How does an antibody grip a surface crowded with carboxylates and amides, groups already well served by water? That is the problem posed by this largely helical site on a DUF7344 domain-containing protein from Halobacteria. All structures and outcomes here are computed predictions, plausible but unverified by measurement.

The target: MVALNTVFDLLRKERRRYALYHLDQQEGTVPIEELTEQVARWEDDSEDEPTTEEYERVELSLHHTHLPKTANAEFIEYDAEAGEVNVRGTPAEFEAVLTIAEVLEDGGRSE

The starting antibody Fv: VH: QVQLVQSGAEVKKPGASVKVSCKASGYTFTSAYIHWVRQAPGQGLEWMGYIYPSSGRTKYNEKFKGKATMTSDTSASTAYMELSSLRSDDTAVYYCARKDISKRELDYWGQGTTVTVSS VL: DIVMTQSPSTLSASVGDRVTITCKASQSIRFFLAWYQQKPGKAPKLLISDASRLQSGVPSRFSGSGSGTEFTLTISSLQPDDFATYFCQQTLKKSATFGQGTKLEIK

The predicted pose of the binder on its target:
Amino acid sequence: MVALNTVFDLLRKERRRYALYHLDQQEGTVPIEELTEQVARWEDDSEDEPTTEEYERVELSLHHTHLPKTANAEFIEYDAEAGEVNVRGTPAEFEAVLTIAEVLEDGGRSE
Amino acid sequence: QVQLVQSGAEVKKPGASVKVSCKASGYTFTSAYIHWVRQAPGQGLEWMGYIYPSSGRTKYNEKFKGKATMTSDTSASTAYMELSSLRSDDTAVYYCARKDISKRELDYWGQGTTVTVSS
Amino acid sequence: DIVMTQSPSTLSASVGDRVTITCKASQSIRFFLAWYQQKPGKAPKLLISDASRLQSGVPSRFSGSGSGTEFTLTISSLQPDDFATYFCQQTLKKSATFGQGTKLEIK
């Protein structure tokens, strides 16, 4: 079980939400490079490809801030040495809130 | 407007291979996945796998590992699926379909490519 | 693997009838389910995403409901254009899985 304040703290950052939406859809281990690419594309609502510099900024942010933050919640494992992320049985209450967040995010972006 | 246009029908003998193309237009090709879906005559839809053109990463339905190879050419906005060692039960319509990275559903589909394998 | 099971396999109905097609998942998919319509010789067309969200241009006589493991597609008053095959698909994971389909035929 995860505390409500912890749930909202994990979900309050846009970049962290995008990472979590991608991880929710994945089966097995996810390389940080893949996660970086997905997040950068979610953030970039333009027709242009993200630049190499944009990818690097997103990757550093995930590596230094967002993935360690999610790993403290203990249902996401981040192996920084291997550059890999694994999800280990997300708590039902977190899944519920994440699901609603994705729906609200998608509706806002599509409009 | 988003459009996926597939290559034309193919007739092949057992043991041959075939490469189906799927040319995308009307969106940024690297912002979405391309999924491949098979439909044998009189049957339902069967997911084969996907490619993410931005990275070239693929995931295959276990049933089609070794049978299907998915690639893409981002400069041509085209996805490809090659089927090897064709058998008569590979006779089907093969669809490509788009999944935007921010969505979960397959919103645009190609018209389908009929592959017929007969001796 | 997530198995999607549709029922019935074939449904006979008349213009103006209300029909319901059922889709069951082998495990909870929350509400991540899509419905597609396919006419003979044509590609599938997306009707509904996230169990109940109608796609742009889809007539309001189509509706979807459900969550967890059981979902329904309802057509409130059948029109001639609605005779087709309908597929559900779990959208929880990218490794997509379809139901076997429900053929809706004119009685």

Numbering is sequential along each chain. Binder residues are marked VH or VL, and unmarked residues belong to the target. Each step mutates the baseline, the best design so far.

## Step 1: VL L92R

VL L92, in CDR-L3, only grazes target D24 and Q25. Does arginine give better predicted affinity than the baseline has?

Result: No, poorer predicted affinity, so leucine stays. The variant has no reliable pose to explain why, but nearby acid evidently does not guarantee that positive charge helps.

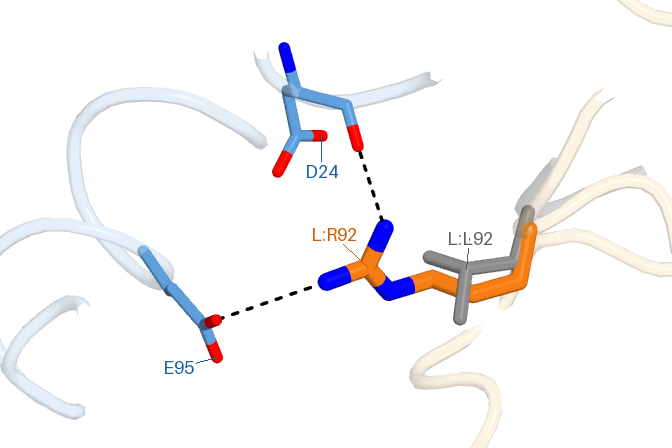
VL L92R is shown with the old side chain gray, the new one orange, and target D24 and E95 blue. In every panel, a dashed line is a polar contact in that particular model; the discussion ignores those that don't recur across predictions.

## Step 2: VH K103Q/VL K94I

VH K103, in CDR-H3, rests against D106 and hydrogen-bonds to S110. VL K94, in CDR-L3, hydrogen-bonds to H22 and contacts Q25. Is this variant an improvement or a regression in predicted binding?

Result: A large regression, and the baseline stands. The new contacts are uncertain. Losing two positive charges may weaken attraction to this acidic surface, but neither mutation is isolated.

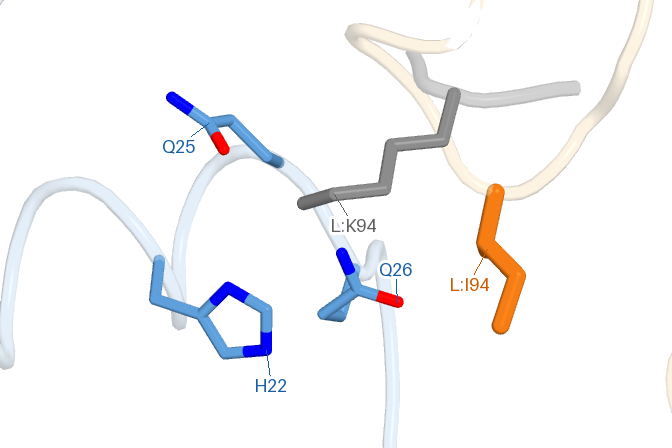
VL K94I is shown with target H22, Q25 and Q26.

## Step 3: VH Y33H/S55K

VH Y33, in CDR-H1, hydrogen-bonds to Q38, while VH S55, in CDR-H2, brushes E37. Is modelled binding preserved, improved or reduced?

Result: Greatly reduced, and both mutations are dropped. No dependable structure emerges. Histidine may fall short of tyrosine's partner, or lysine may crowd the interface.

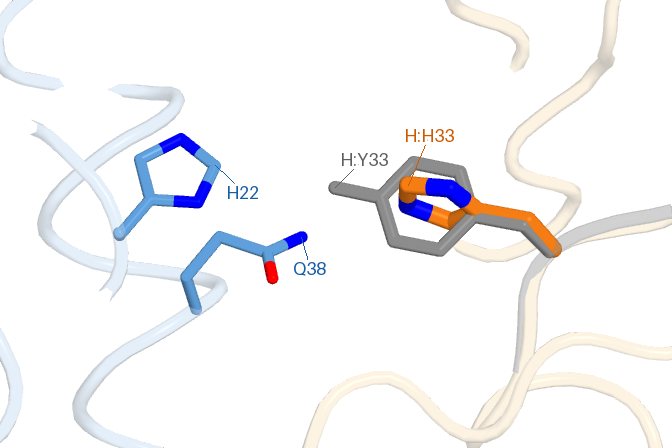
VH Y33H is overlaid on the baseline pose with target H22 and Q38.

## Step 4: VH K103S/R104E

In CDR-H3, VH K103 touches D106 and S110, and VH R104 forms salt bridges with D24 and E102 while lying against Q25. What is the likely effect of replacing both?

Result: Likely a large loss in binding, so neither is kept. The pose is unresolved, but a glutamate facing those carboxylates would presumably be repelled.

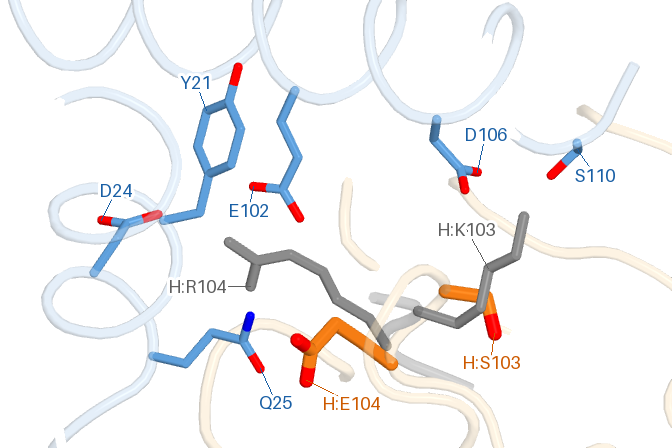
VH K103S/R104E is overlaid on the baseline pose near target D24, E102 and D106.

## Step 5: VH R104F

Here only the arginine that bridges D24 and E102 changes. Does phenylalanine strengthen predicted binding?

Result: No, predicted binding gets much weaker, and arginine stays. Although the variant cannot be placed with confidence, the loss suggests that bulk alone cannot replace charged hydrogen-bond donors.

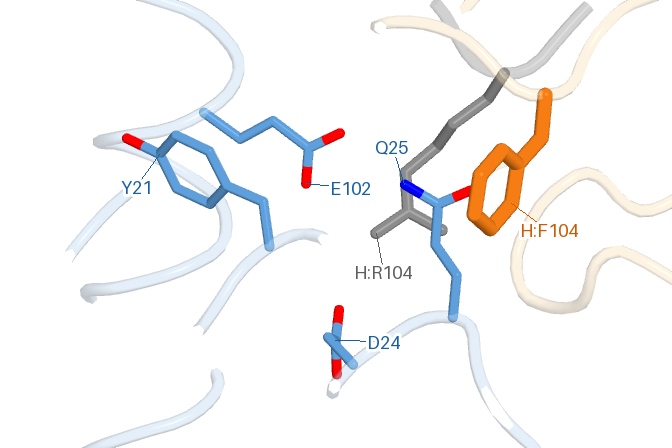
VH R104F is overlaid on the baseline pose with target Y21, D24, Q25 and E102.

## Step 6: VH R57G/VL K93R

VH R57, in CDR-H2, forms a salt bridge with E34. VL K93, in CDR-L3, hydrogen-bonds to the backbone of D24 and Q26 and lies against Q25 and E27. Does this pair of mutations give better computed affinity?

Result: No, poorer computed affinity, and the baseline holds. The geometry is unclear, but glycine cannot form the salt bridge and may loosen its loop.

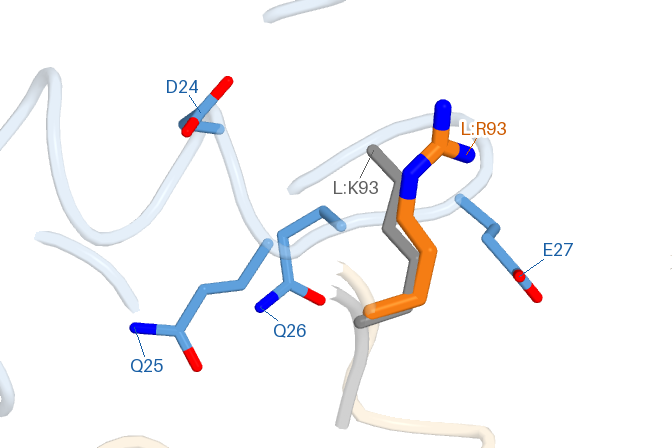
VL K93R is shown with target D24, Q25, Q26 and E27.

## Step 7: VH Y52K/R104N

VH Y52, in CDR-H2, lies against E37 and Q38 and hydrogen-bonds to the latter. VH R104 pairs with D24 and E102. Should we expect an improvement or a regression?

Result: A large predicted regression, so both are discarded. Without a trustworthy pose, lost ring packing and lost salt bridges are both plausible causes.

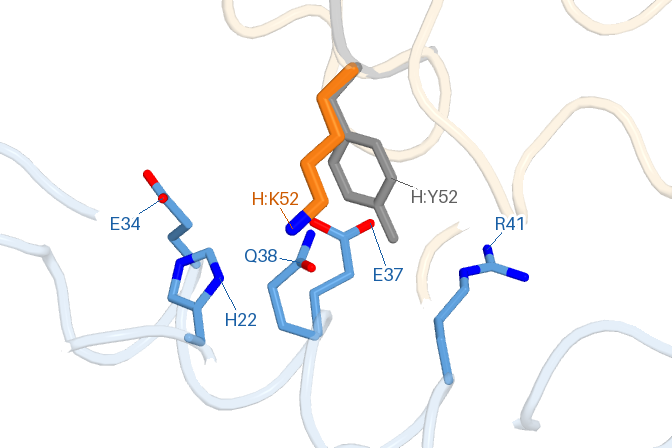
VH Y52K is overlaid on the baseline pose near target E34, E37 and Q38.

## Step 8: VH S54R/S55R

In CDR-H2, VH S54 hydrogen-bonds to E37 and R41, and VH S55 just reaches E37. With two arginines here, is predicted binding preserved, improved or reduced?

Result: Sharply reduced, and the serines remain. The complex is poorly defined. Long side chains may not fit, and target R41 could repel them.

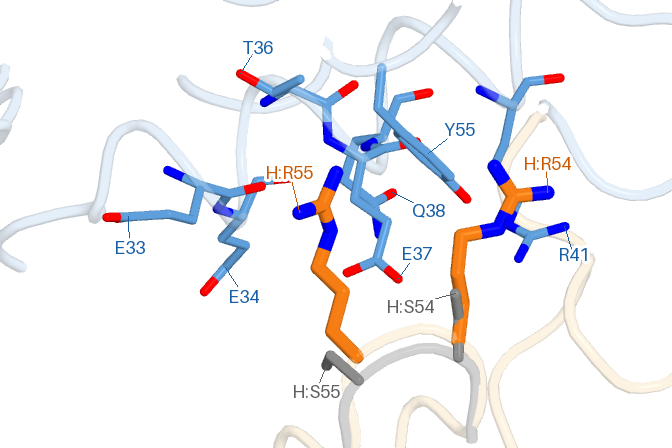
VH S54R/S55R is overlaid on the baseline pose near target E34, E37 and R41.

## Step 9: VL K93R

Now VL K93, which holds the backbone of D24 and Q26, changes alone. What is the likely effect?

Result: Likely no real change, so lysine stays. Arginine keeps the D24 backbone bond and E27 contact, while VH R57 gains a bond to the T29 backbone. Either long cation seems acceptable, which points to VH R57G as the liability in step 6.

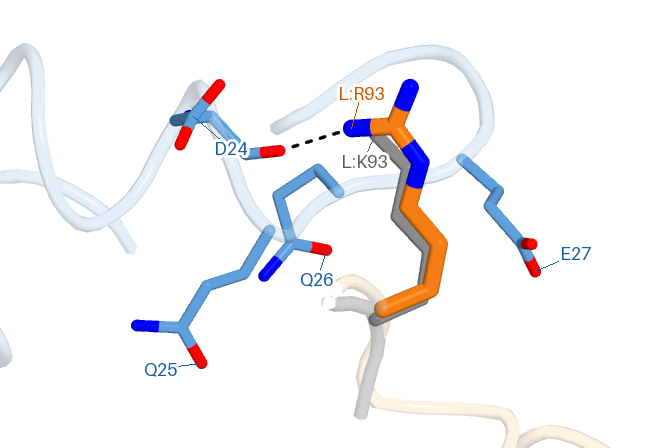
VL K93R is shown beside target D24 through E27.

## Step 10: VH S102K/VL L92R

VH S102, in CDR-H3, sits against W42, and VL L92 skims D24 and Q25. Do these added charges strengthen modelled binding?

Result: No, modelled binding gets weaker, and neither is retained. No clear contacts explain it. VL L92R is unfavorable alone, and VH S102K does not rescue it.

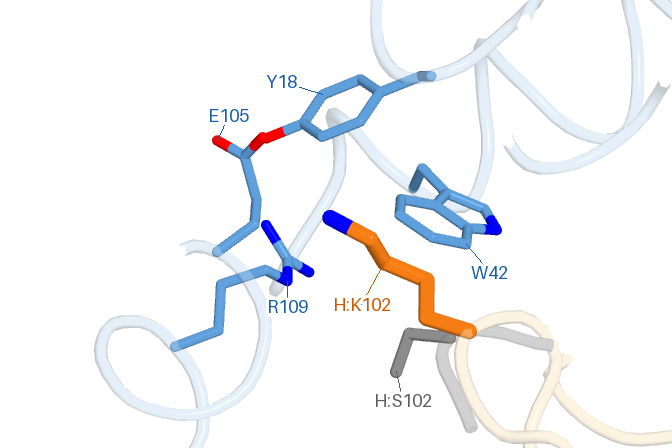
VH S102K is overlaid on the baseline pose with target Y18, W42, E105 and R109.

## Step 11: VH Y52R

The VH Y52 ring rests on E37 and Q38. Does arginine there give better predicted affinity?

Result: No, far poorer predicted affinity, so tyrosine stays. The placement is uncertain, but together with step 7 this suggests that ring packing is worth more here than a possible charge pair.

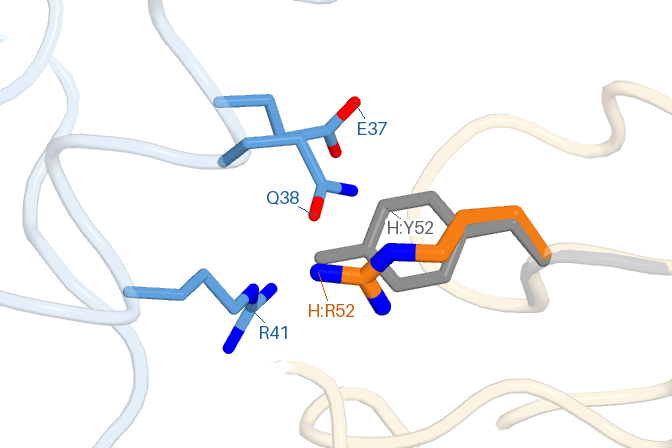
VH Y52R is overlaid on the baseline pose with target E37, Q38 and R41.

## Step 12: VH A32Y

VH A32, in CDR-H1, makes no consistent contact with the target. Is tyrosine an improvement or a regression in computed binding?

Result: An improvement, and VH A32Y enters the baseline. Tyrosine has no lasting target contact either, and VH Y52 loses its hydrogen bond to Q38, so the contacts do not explain the gain. Perhaps the ring supports neighboring loops.

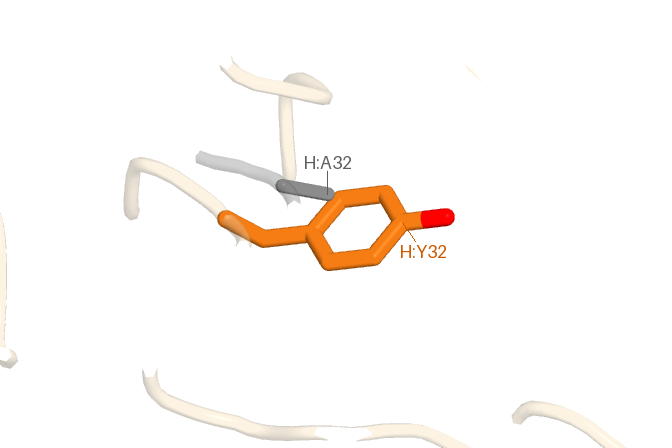
VH A32Y is shown with no target residue close enough to draw.

## Step 13: VL F31P/K94I

VL F31, in CDR-L1, leans on T99 and V103. In the current baseline, VL K94 hydrogen-bonds to Q25, including backbone to backbone. Is predicted binding preserved, improved or reduced?

Result: Greatly improved, and both mutations carry forward. VL P31 still touches T99, while VL I94 keeps the backbone bond and settles against Q26. Elsewhere, VH Y32 gains a hydrogen bond to R41, VH Y33 gains one to Q26, and VH Y52 contacts E34, although VH R57 loses a salt bridge with E37.

Proline may stiffen its loop, and isoleucine may improve the fit, but neither can be credited alone. VL K94I also appears in step 2, so suspicion there shifts toward VH K103Q, though the backgrounds differ.

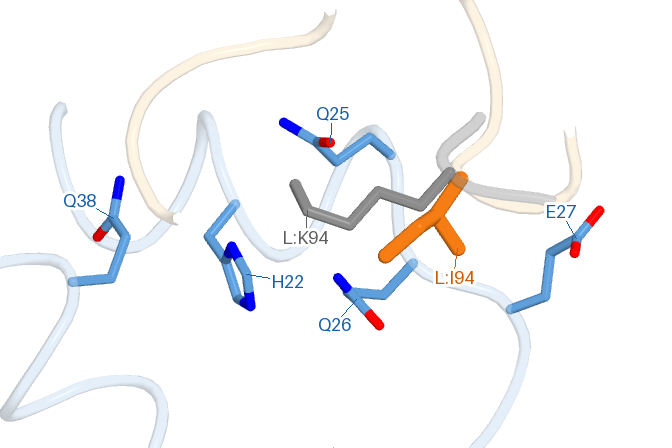
VL K94I is shown with target H22, Q25, Q26, E27 and Q38.

## Step 14: VH R104Y/VL F32T

VH R104 bridges D24 and E102, and VL F32, in CDR-L1, lies against T99 and E102. What is the likely effect of changing both?

Result: Likely a large loss in binding, leaving the baseline unchanged. No convincing pose appears. Tyrosine lacks the charge and threonine the broad ring, so either could contribute.

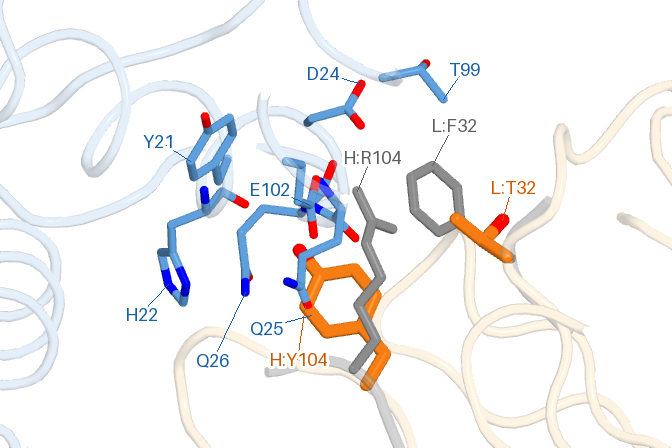
VH R104Y/VL F32T is overlaid on the baseline pose near target D24, T99 and E102.

## Step 15: VH R104K/VL F32L

The same two residues, facing D24, Q25, T99 and E102, now keep their positive and hydrophobic characters respectively. Does this strengthen predicted binding?

Result: No, predicted binding gets much weaker, and neither mutation is kept. VH K104 pairs with E102 but loses D24 and Q25, and VL L32 retains only T99. Some contacts form elsewhere, but VH D100 and VH I101 lose others. Lysine probably cannot span both acids as arginine's broad guanidinium does, though leucine may share the blame.

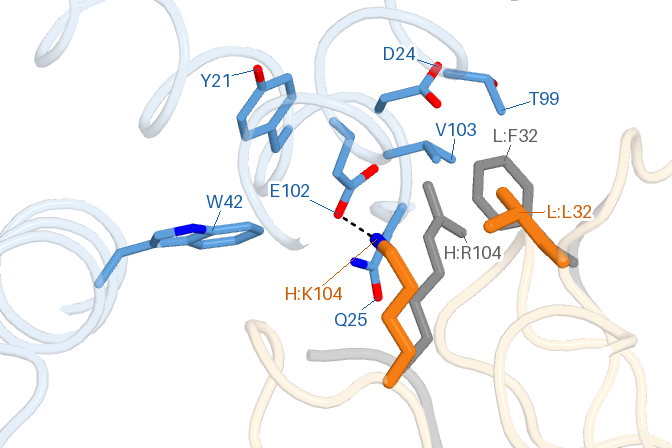
VH R104K/VL F32L is shown near target D24, Q25, T99 and E102.

## What does this target want?

The best design carries VH A32Y and VL F31P/K94I, and is predicted to bind far better than the start: VH: QVQLVQSGAEVKKPGASVKVSCKASGYTFTSYYIHWVRQAPGQGLEWMGYIYPSSGRTKYNEKFKGKATMTSDTSASTAYMELSSLRSDDTAVYYCARKDISKRELDYWGQGTTVTVSS VL: DIVMTQSPSTLSASVGDRVTITCKASQSIRPFLAWYQQKPGKAPKLLISDASRLQSGVPSRFSGSGSGTEFTLTISSLQPDDFATYFCQQTLKISATFGQGTKLEIK

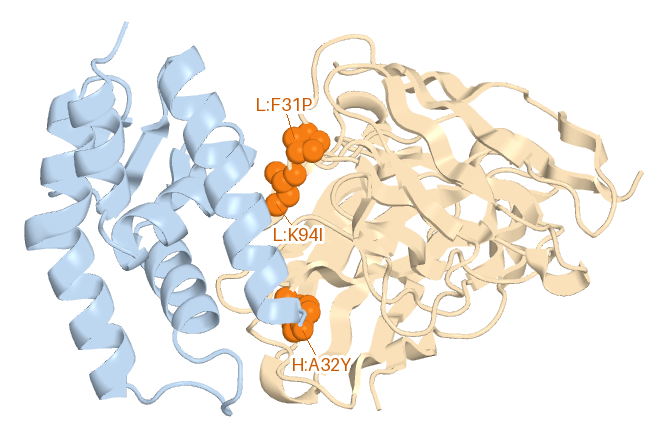
The final complex shows the target in pale blue, the binder in pale orange, and side chains that differ from the start as orange spheres.

The predictions favor precisely placed positive charge. Arginine at VH 104 spans D24 and E102, and every variant replacing it fares much worse. In the final model, VH R57 pairs with E34, VH K103 and VL R53 with D106, and VL R30 with D24 and E95. VL 93 accepts lysine or arginine.

Around those charges, they favor close packing: tyrosine at VH 52 against E34 and E37, tyrosine at VH 32, and VL P31 together with VL I94. VH Y33, VH I101 and VL F32 also carry the modelled interface, although none is tested alone.

They disfavor adding cations simply because the target is acidic, whether at VL 92, at VH 52, or in place of both small serines at VH 54 and 55.